A minibinder for a DUF336-domain-containing protein

The target is a DUF336-domain-containing protein from leotiomyceta.

Target sequence: MANSNSQAVQAIPHLTLYAAQIASAAAIGKAQQIQVPENIAIVDTSARLLHFQRMPGAKYASIDIAVNKAFTAAAFGLPTHSYGQQVSNGGPLFGINNSNGGKFMTIGGGLPIEIDGQLVGAIGCSTGTPEEDRQVAQAGVDAILKHLEKQNGQ

Starting binder sequence: GRVEIQATGAELIEALREAMREHPGEEITVYVDPEAPRSLTPEQVAEFMALFAENPGFKLEVRPRLN

A model of the two together, with the target as the first chain:
Amino acid sequence: MANSNSQAVQAIPHLTLYAAQIASAAAIGKAQQIQVPENIAIVDTSARLLHFQRMPGAKYASIDIAVNKAFTAAAFGLPTHSYGQQVSNGGPLFGINNSNGGKFMTIGGGLPIEIDGQLVGAIGCSTGTPEEDRQVAQAGVDAILKHLEKQNGQ
Amino acid sequence: GRVEIQATGAELIEALREAMREHPGEEITVYVDPEAPRSLTPEQVAEFMALFAENPGFKLEVRPRLN
């Protein structure tokens, strides 16, 4: 993408809604395959909600959790499960999920979306176990990357 | 209220601590550039998140900035 030549502006790549819909469709497909209905949230590079779907049967209590996993993954650029020892009992992040108005989420199921080493957004999934949520989120990420390979991009 | 922090790495954490000392008990939204929190090591992320847990009136927002 051509950069702005103005020193007054900066171009920041964001995941498009089109790509978010590809990711969400693949995540839904995976959730159906493993029979775990999911809340699926996708945010842009600034961690603002771009796309959300709630599958029938996904838990209402985990709607905000999916959004918060996506927020956390985008904000810090790491999968939400990356903080394992730090969120364990006795670690510095134990109980952290109540901070920042409940937005910081260190439970697995949030993944950054990177293209060419650059963050463009994130996906967060909830309702299942952390491992199930990660599988669903990963399917979404993989679908975006596979789509780009077909377009000669990656 | 709002506070904008343009530091990265350890300087981001120090700037956040200073903002929290200056605004005890206040409702503050802290705005950072997208690269700033991503410049933190996992240990620094833990410290960063813990500061917000200690200061519940503070919330993080990542740019683009709202004017």
């Amino acid at each position: 993408m051509a950069n702005s030549n103005s020193q007054a502006v900066q171009a920041i790549p964001h995941l498009t809604l089109y790509a978010a819909q590809i990711a969400s469709a693949a995540a839904i497909g995976k959730a159906q395959q493993i029979q775990v209905p999911e809340n699926i949230a996708i945010v842009d590079t600034s961690a603002r909600l771009l796309h959300f779907q709630r599958m029938p049967g996904a838990k209402y209590a985990s709607i905000d959790i999916a959004v918060n996993k996506a927020f956390t993954a985008a904000a810090f650029g790491l999968p939400t499960h990356s903080y394992g020892q730090q969120v364990s009992n006795g670690g510095p992040l134990f109980g952290i999920n109540n901070s920042n108005g409940g937005k910081f989420m260190t439970i697995g199921g949030g993944l950054p979306i990177e293209i060419d080493g650059q963050l463009v957004g994130a996906i967060g999934c909830s309702t299942g176990t952390p491992e199930e949520d990660r599988q669903v989120a990963q399917a979404g990420v993989d679908a975006i990357l596979k789509h780009l390979e077909k377009q000669n991009g990656q | 209220g709002r506070v904008e922090i343009q530091a990265t790495g350890a300087e981001l954490i120090e700037a956040l601590r200073e903002a929290m000392r200056e605004h005890p008990g206040e409702e503050i939204t802290v705005y950072v550039d997208p690269e700033a929190p991503r410049s933190l090591t996992p240990e620094q992320v833990a410290e960063f998140m813990a500061l917000f847990a200690e200061n519940p009136g503070f919330k993080l927002e990542v740019r683009p900035r709202l004017n």

All structures and binding effects described here are computed, not measured.

The first mutant is P37N+V45I+E61D, and its predicted effect is negative. In the starting binder, P37 rests on target A75 and F76, V45 lies against target F76 and Y83, and E61 forms salt bridges with target R48 and K103. The mutant cannot be placed reliably on the target, so its contacts are unknown and no single swap can be blamed. The starting design remains the running best.

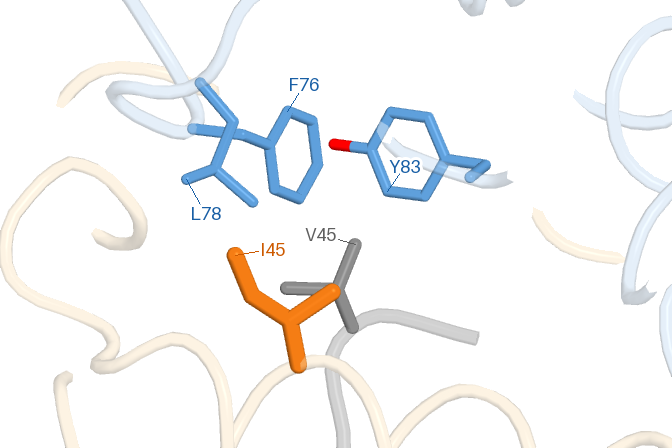
V45I beside target F76, L78 and Y83, with the old side chain in gray, the new one in orange and target residues in blue. Throughout, dashed lines are the polar contacts of just the one model drawn; the text follows the consensus of the predictions, so the two can differ.

With E61W alone, computed binding goes down. Tryptophan replaces the carboxylate that paired with target R48 and K103 with a bulky, neutral ring. No dependable complex emerges, but the loss of charge pairing is a plausible cause.

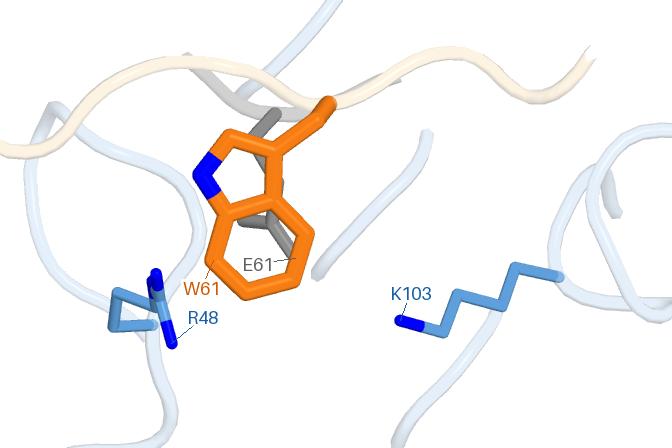
E61W with target R48 and K103.

F52Q+K59A also has a negative predicted effect. Binder F52 sat against target F104, while K59 only grazed target N100. Trading an aromatic contact for a polar amide seems the likelier cost, though the swaps come together and the mutant's position is uncertain.

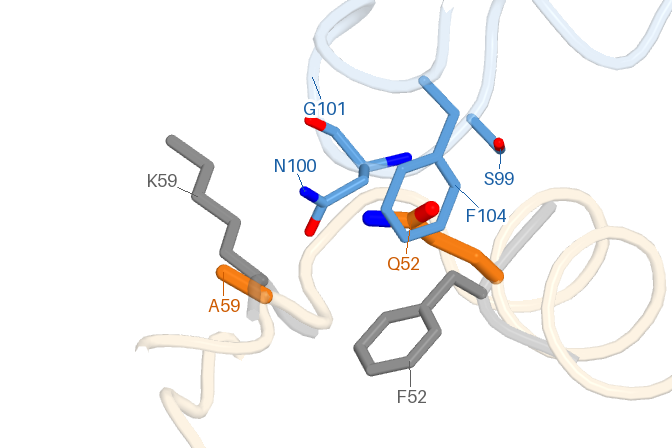
F52Q and K59A, laid onto the earlier design's pose, with target S99, N100, G101 and F104.

Computed binding falls for E27R+P37N+P42E. Binder E27 had no lasting contact, P42 only brushed target L78, and P37 lay on target A75 and F76. This is another unresolved complex containing P37N, which hints that a polar residue suits that nonpolar patch poorly, without isolating the effect.

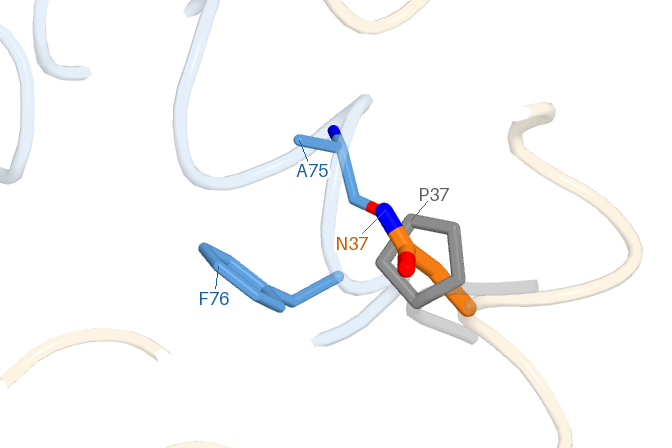
P37N, laid onto the earlier design's pose, with target A75 and F76.

For F48I+L66M, the predicted effect is negative. Binder F48 met target F76 ring to ring, whereas L66 had no regular partner. Isoleucine is hydrophobic but lacks a flat aromatic face, which may matter here, although the model offers no trustworthy arrangement to check.

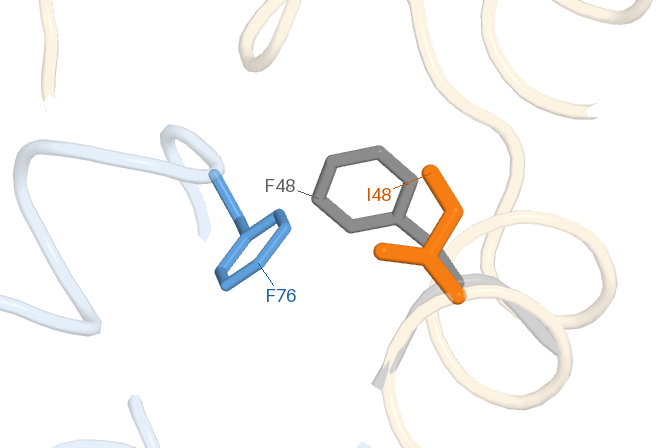
F48I, laid onto the earlier design's pose, with target F76.

P37I+E43Y+V62Y sends computed binding down. Binder P37 touched target A75 and F76, V62 touched target S46, and E43 made no consistent contact. Both contacting side chains grow, so crowding is possible, but the binding mode is too uncertain to show it.

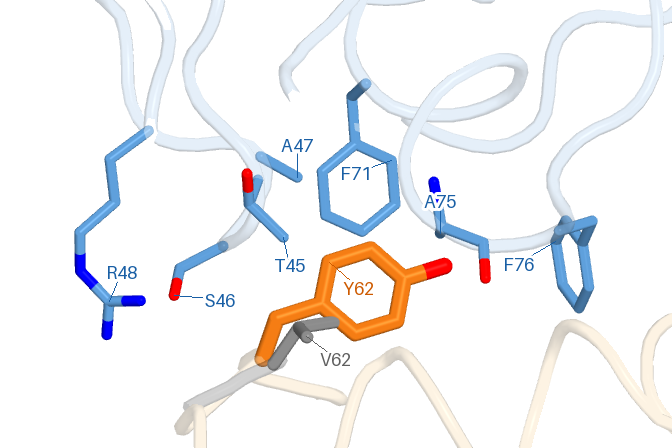
V62Y, laid onto the earlier design's pose, with target T45, S46, A47, R48, F71, A75 and F76.

With A46V, computed binding goes up. The binder's alanine reached only target L93, and valine extends the contact to target Q86 and P92. Its extra methyl groups appear to fill spare room on a largely nonpolar surface. This mutant becomes the running best.

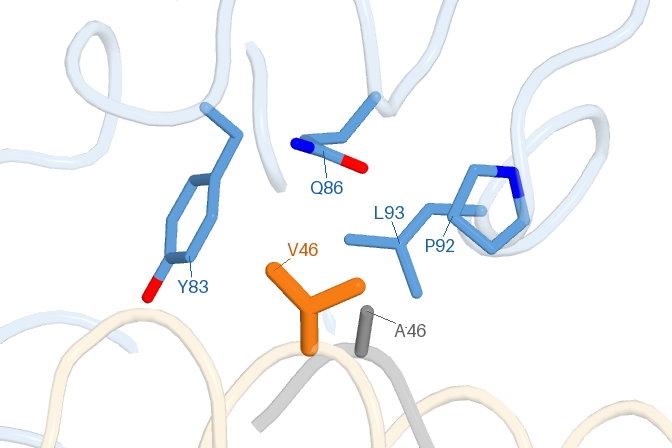
A46V with target Y83, Q86, P92 and L93.

The predicted effect of R38F+V45F is strongly negative. Binder R38 donated hydrogen bonds to the backbone of target T45 and A74 and lay along target F76 and L119. Phenylalanine cannot make those bonds, and at binder position 45 it may be too large for the space by target F76 and Y83. Either could explain why no convincing complex forms.

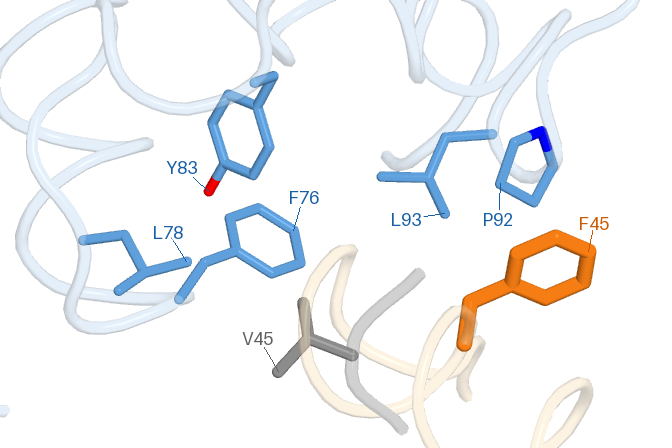
V45F with target F76, L78, Y83, P92 and L93.

Computed binding drops sharply for V45N+F52D+K59H+E61S, and its placement is unresolved. Binder V45 and F52, which covered target F76, Y83 and F104, turn polar, and serine cannot keep the salt bridge from E61 to target K103. K59 had only skimmed target N100. The losses may well add up.

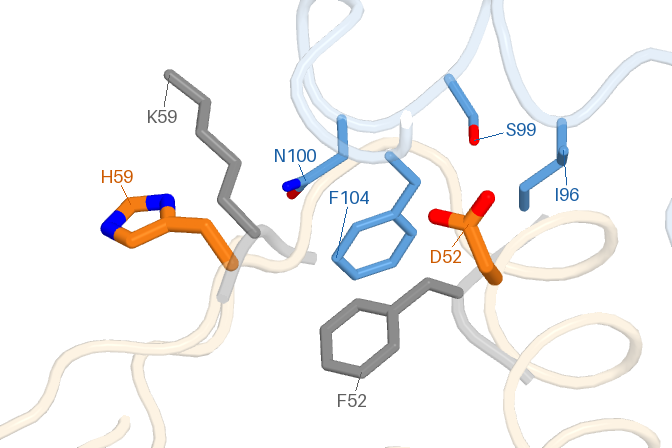
F52D and K59H, laid onto the earlier design's pose, with target I96, S99, N100 and F104.

T8E+P34A+P42K has a positive predicted effect. Binder position 8 stays off the interface, and position 34 still just brushes target T45, S46 and A75. The clearest change is at binder position 42, where proline had no persistent contact. Lysine lays its hydrocarbon stem on target L78 and Y83 and hydrogen-bonds to the backbone of target S82, making it the likeliest contributor. Elsewhere, binder F52 gains a backbone hydrogen bond to target N100, and E61 loses its bridge to target K103. All three swaps enter the running best.

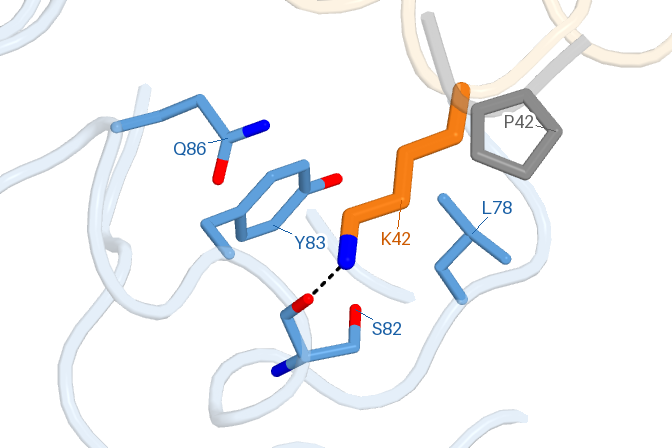
P42K with target L78, S82, Y83 and Q86.

F48G on its own lowers computed binding steeply. Glycine gives up the contact with target F76 and may also loosen the binder's helix. Binder L60 shifts from target F71 to F76, R38 leaves target G77, and F52 loses its bond to target N100. Binder E61 regains target K103, but that evidently does not make up for the missing ring.

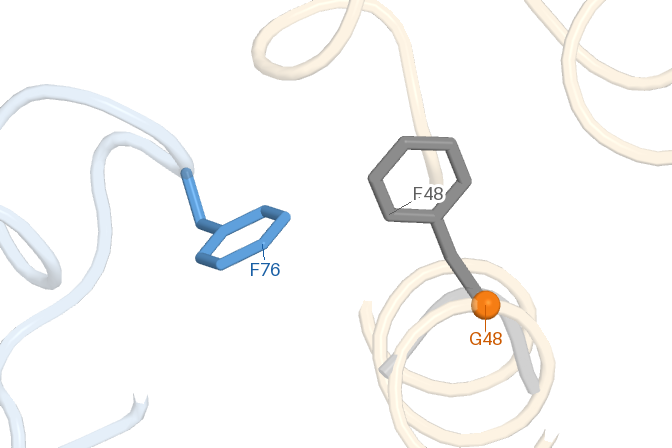
F48G with target F76.

For E61L, the predicted effect is strongly negative. In the running best, binder E61 pairs with target R48, which leucine cannot do, and the mutant finds no reliable fit. Together with the tryptophan result, this suggests that hydrophobic bulk is a poor substitute for charge here.

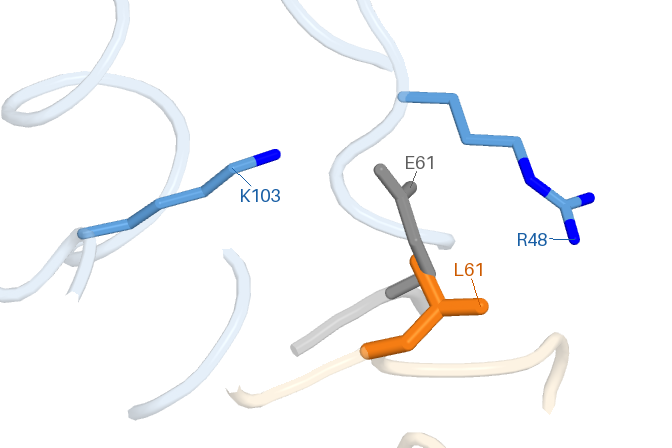
E61L with target R48 and K103.

V62Y, now alone, takes computed binding far down. Tyrosine keeps the contact with target S46 and adds target A47 and A75, but the backbone hydrogen bond to target R48 disappears. Binder R38, F52 and L60 also lose their links to target G77, N100 and F71, respectively, while E61 recovers target K103. The larger ring seems to win local contact by displacing the rest of the interface.

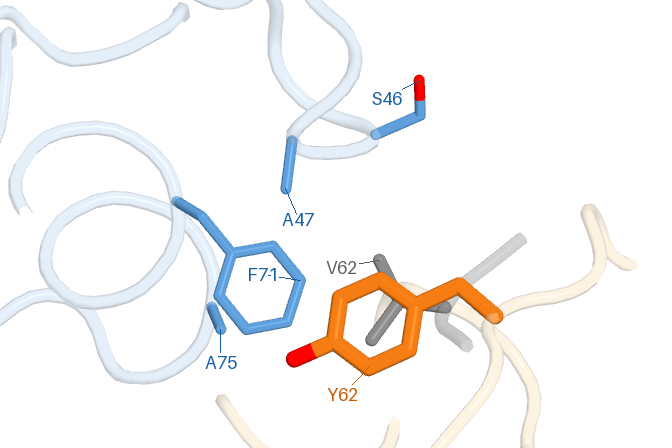
V62Y with target S46, A47, F71 and A75.

A34E+R38D+A53L has a large negative predicted effect, with no credible docked structure. Binder A34 was at the fringe, and A53 made a backbone hydrogen bond to target N100. Aspartate at binder position 38 is short and cannot donate arginine's hydrogen bonds to the backbone of target T45 and A74. That is a likely cost, though it is not tested separately.

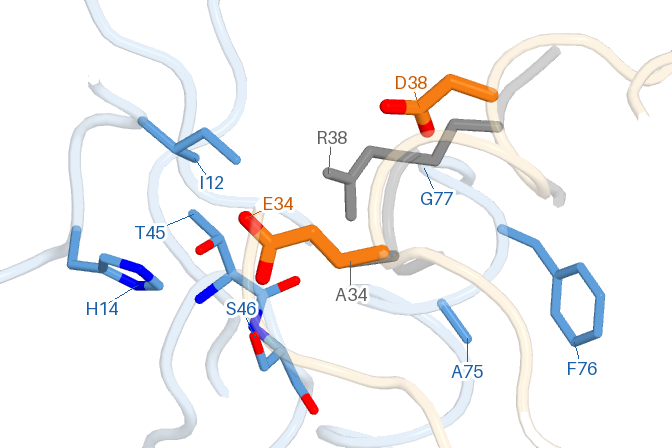
R38D and A34E, laid onto the earlier design's pose, with target I12, H14, T45, S46, A75, F76 and G77.

Computed binding is much lower for A34N+V46A+P64R. Binder N34 settles against target T45 and hydrogen-bonds to target S46. Binder R64 bonds to target H14 and, through backbone, to S46, which proline had simply touched. Against these gains, binder A46 no longer reaches target Q86, and R38 and F52 lose target G77 and N100. Undoing the earlier valine swap probably contributes, but the contacts do not fully explain so large a fall.

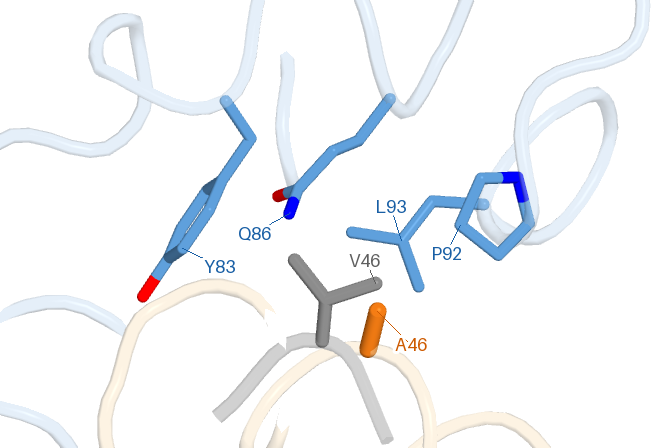
V46A with target Y83, Q86, P92 and L93.

With F58K+E61P, the predicted effect is heavily negative and the complex is ill defined. Binder F58 hardly met target N100, but E61 held target R48. Proline removes that charge and a backbone NH, so it may also distort the binder's strand.

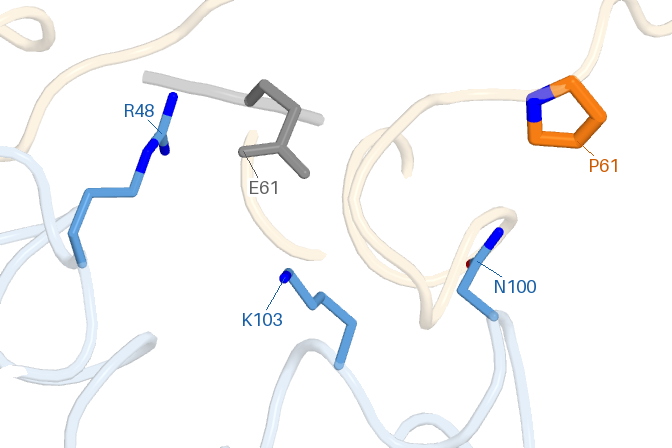
E61P, laid onto the earlier design's pose, with target R48, N100 and K103.

F48L+P56K+L60P+V62I brings computed binding down a long way. Binder F48 covered target F76, L60 lay on target F71 and F104, and V62 met target S46 and R48, while P56 was marginal. Proline in the strand is a natural suspect, but without a dependable structure the swaps cannot be separated.

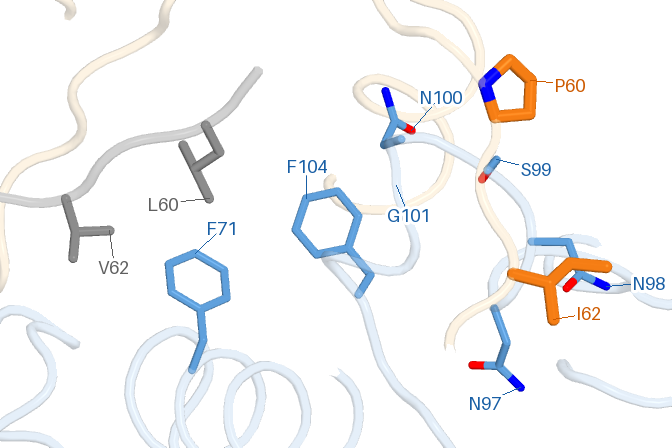
L60P and V62I, laid onto the earlier design's pose, with target F71, N97, N98, S99, N100, G101 and F104.

For Q6D+P37L, computed binding goes up. Binder position 6 has no stable contact before or after. Leucine at position 37 rests on target A75, whereas proline in the running best leaned on F76. Binder R38 slips off target F76 and G77, while V62, P64 and R65 pick up target F71, R48 and I12, respectively. The gain may come from this reseating, and both swaps are carried forward.

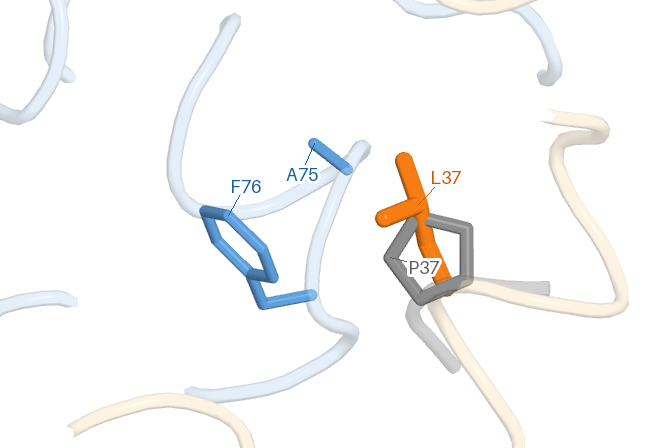
P37L with target A75 and F76.

The predicted effect of E35P+F58A+K59D+R65T is positive. Binder D59 forms a salt bridge with target K103, where lysine had offered a like charge and no steady contact. Binder A58, N55 and P56 gain backbone hydrogen bonds to target N100, as A53 loses its own. Binder T65 keeps the contact with target I12, and position 35 stays clear of the target. Better charge matching and a closer fit around N100 are plausible reasons, though neither is isolated. The mutant becomes the running best.

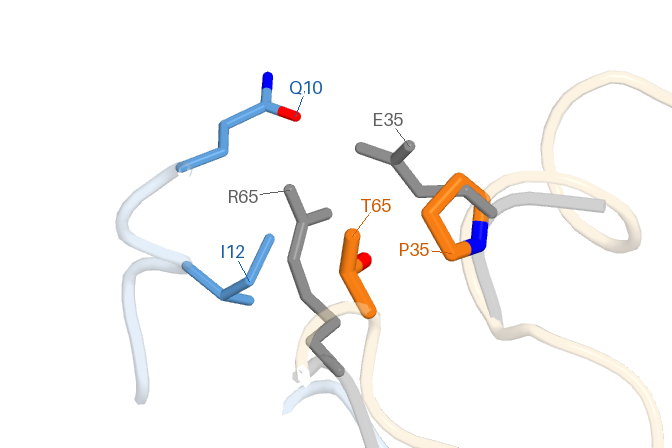
R65T and E35P with target Q10 and I12.

This design is the best overall, with a confidently modelled interface and predicted binding far above that of the start. It carries Q6D+T8E+P34A+E35P+P37L+P42K+A46V+F58A+K59D+R65T.

Final binder sequence: GRVEIDAEGAELIEALREAMREHPGEEITVYVDAPALRSLTKEQVVEFMALFAENPGADLEVRPTLN

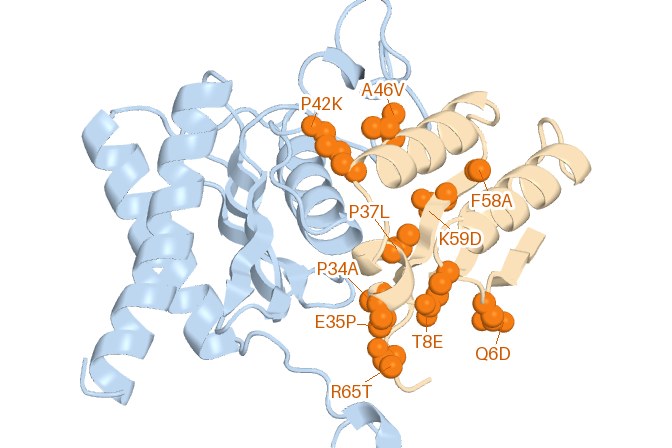
The whole final complex, with the target in pale blue, the binder in pale orange and side chains that differ from the start as orange spheres.

The predictions favor a binder that covers target F71, F76, Y83, L93 and F104 with well-fitted nonpolar side chains. Binder V45, F48, M49, F52 and L60 supply this core, and valine at position 46 does better than alanine beside target Q86, P92 and L93. Single swaps support a large side chain such as phenylalanine at binder position 48 and a compact one such as valine at 62.

Around the core, the predictions favor binder R38 and K42, long side chains that reach the target's backbone, along with L37 against target A75 and a loop that makes backbone hydrogen bonds to target N100. The evidence for these comes from combined swaps. Acidic residues suit the binder strand facing target R48 and K103: D59 pairs with K103, and every mutant that replaces E61 fares worse, although its own salt bridges are absent from the final model.

The predictions argue against glycine at binder position 48, hydrophobic replacements at 61 and tyrosine at 62. Less directly, they disfavor polar residues in the core, proline at 60 or 61, and the loss of R38.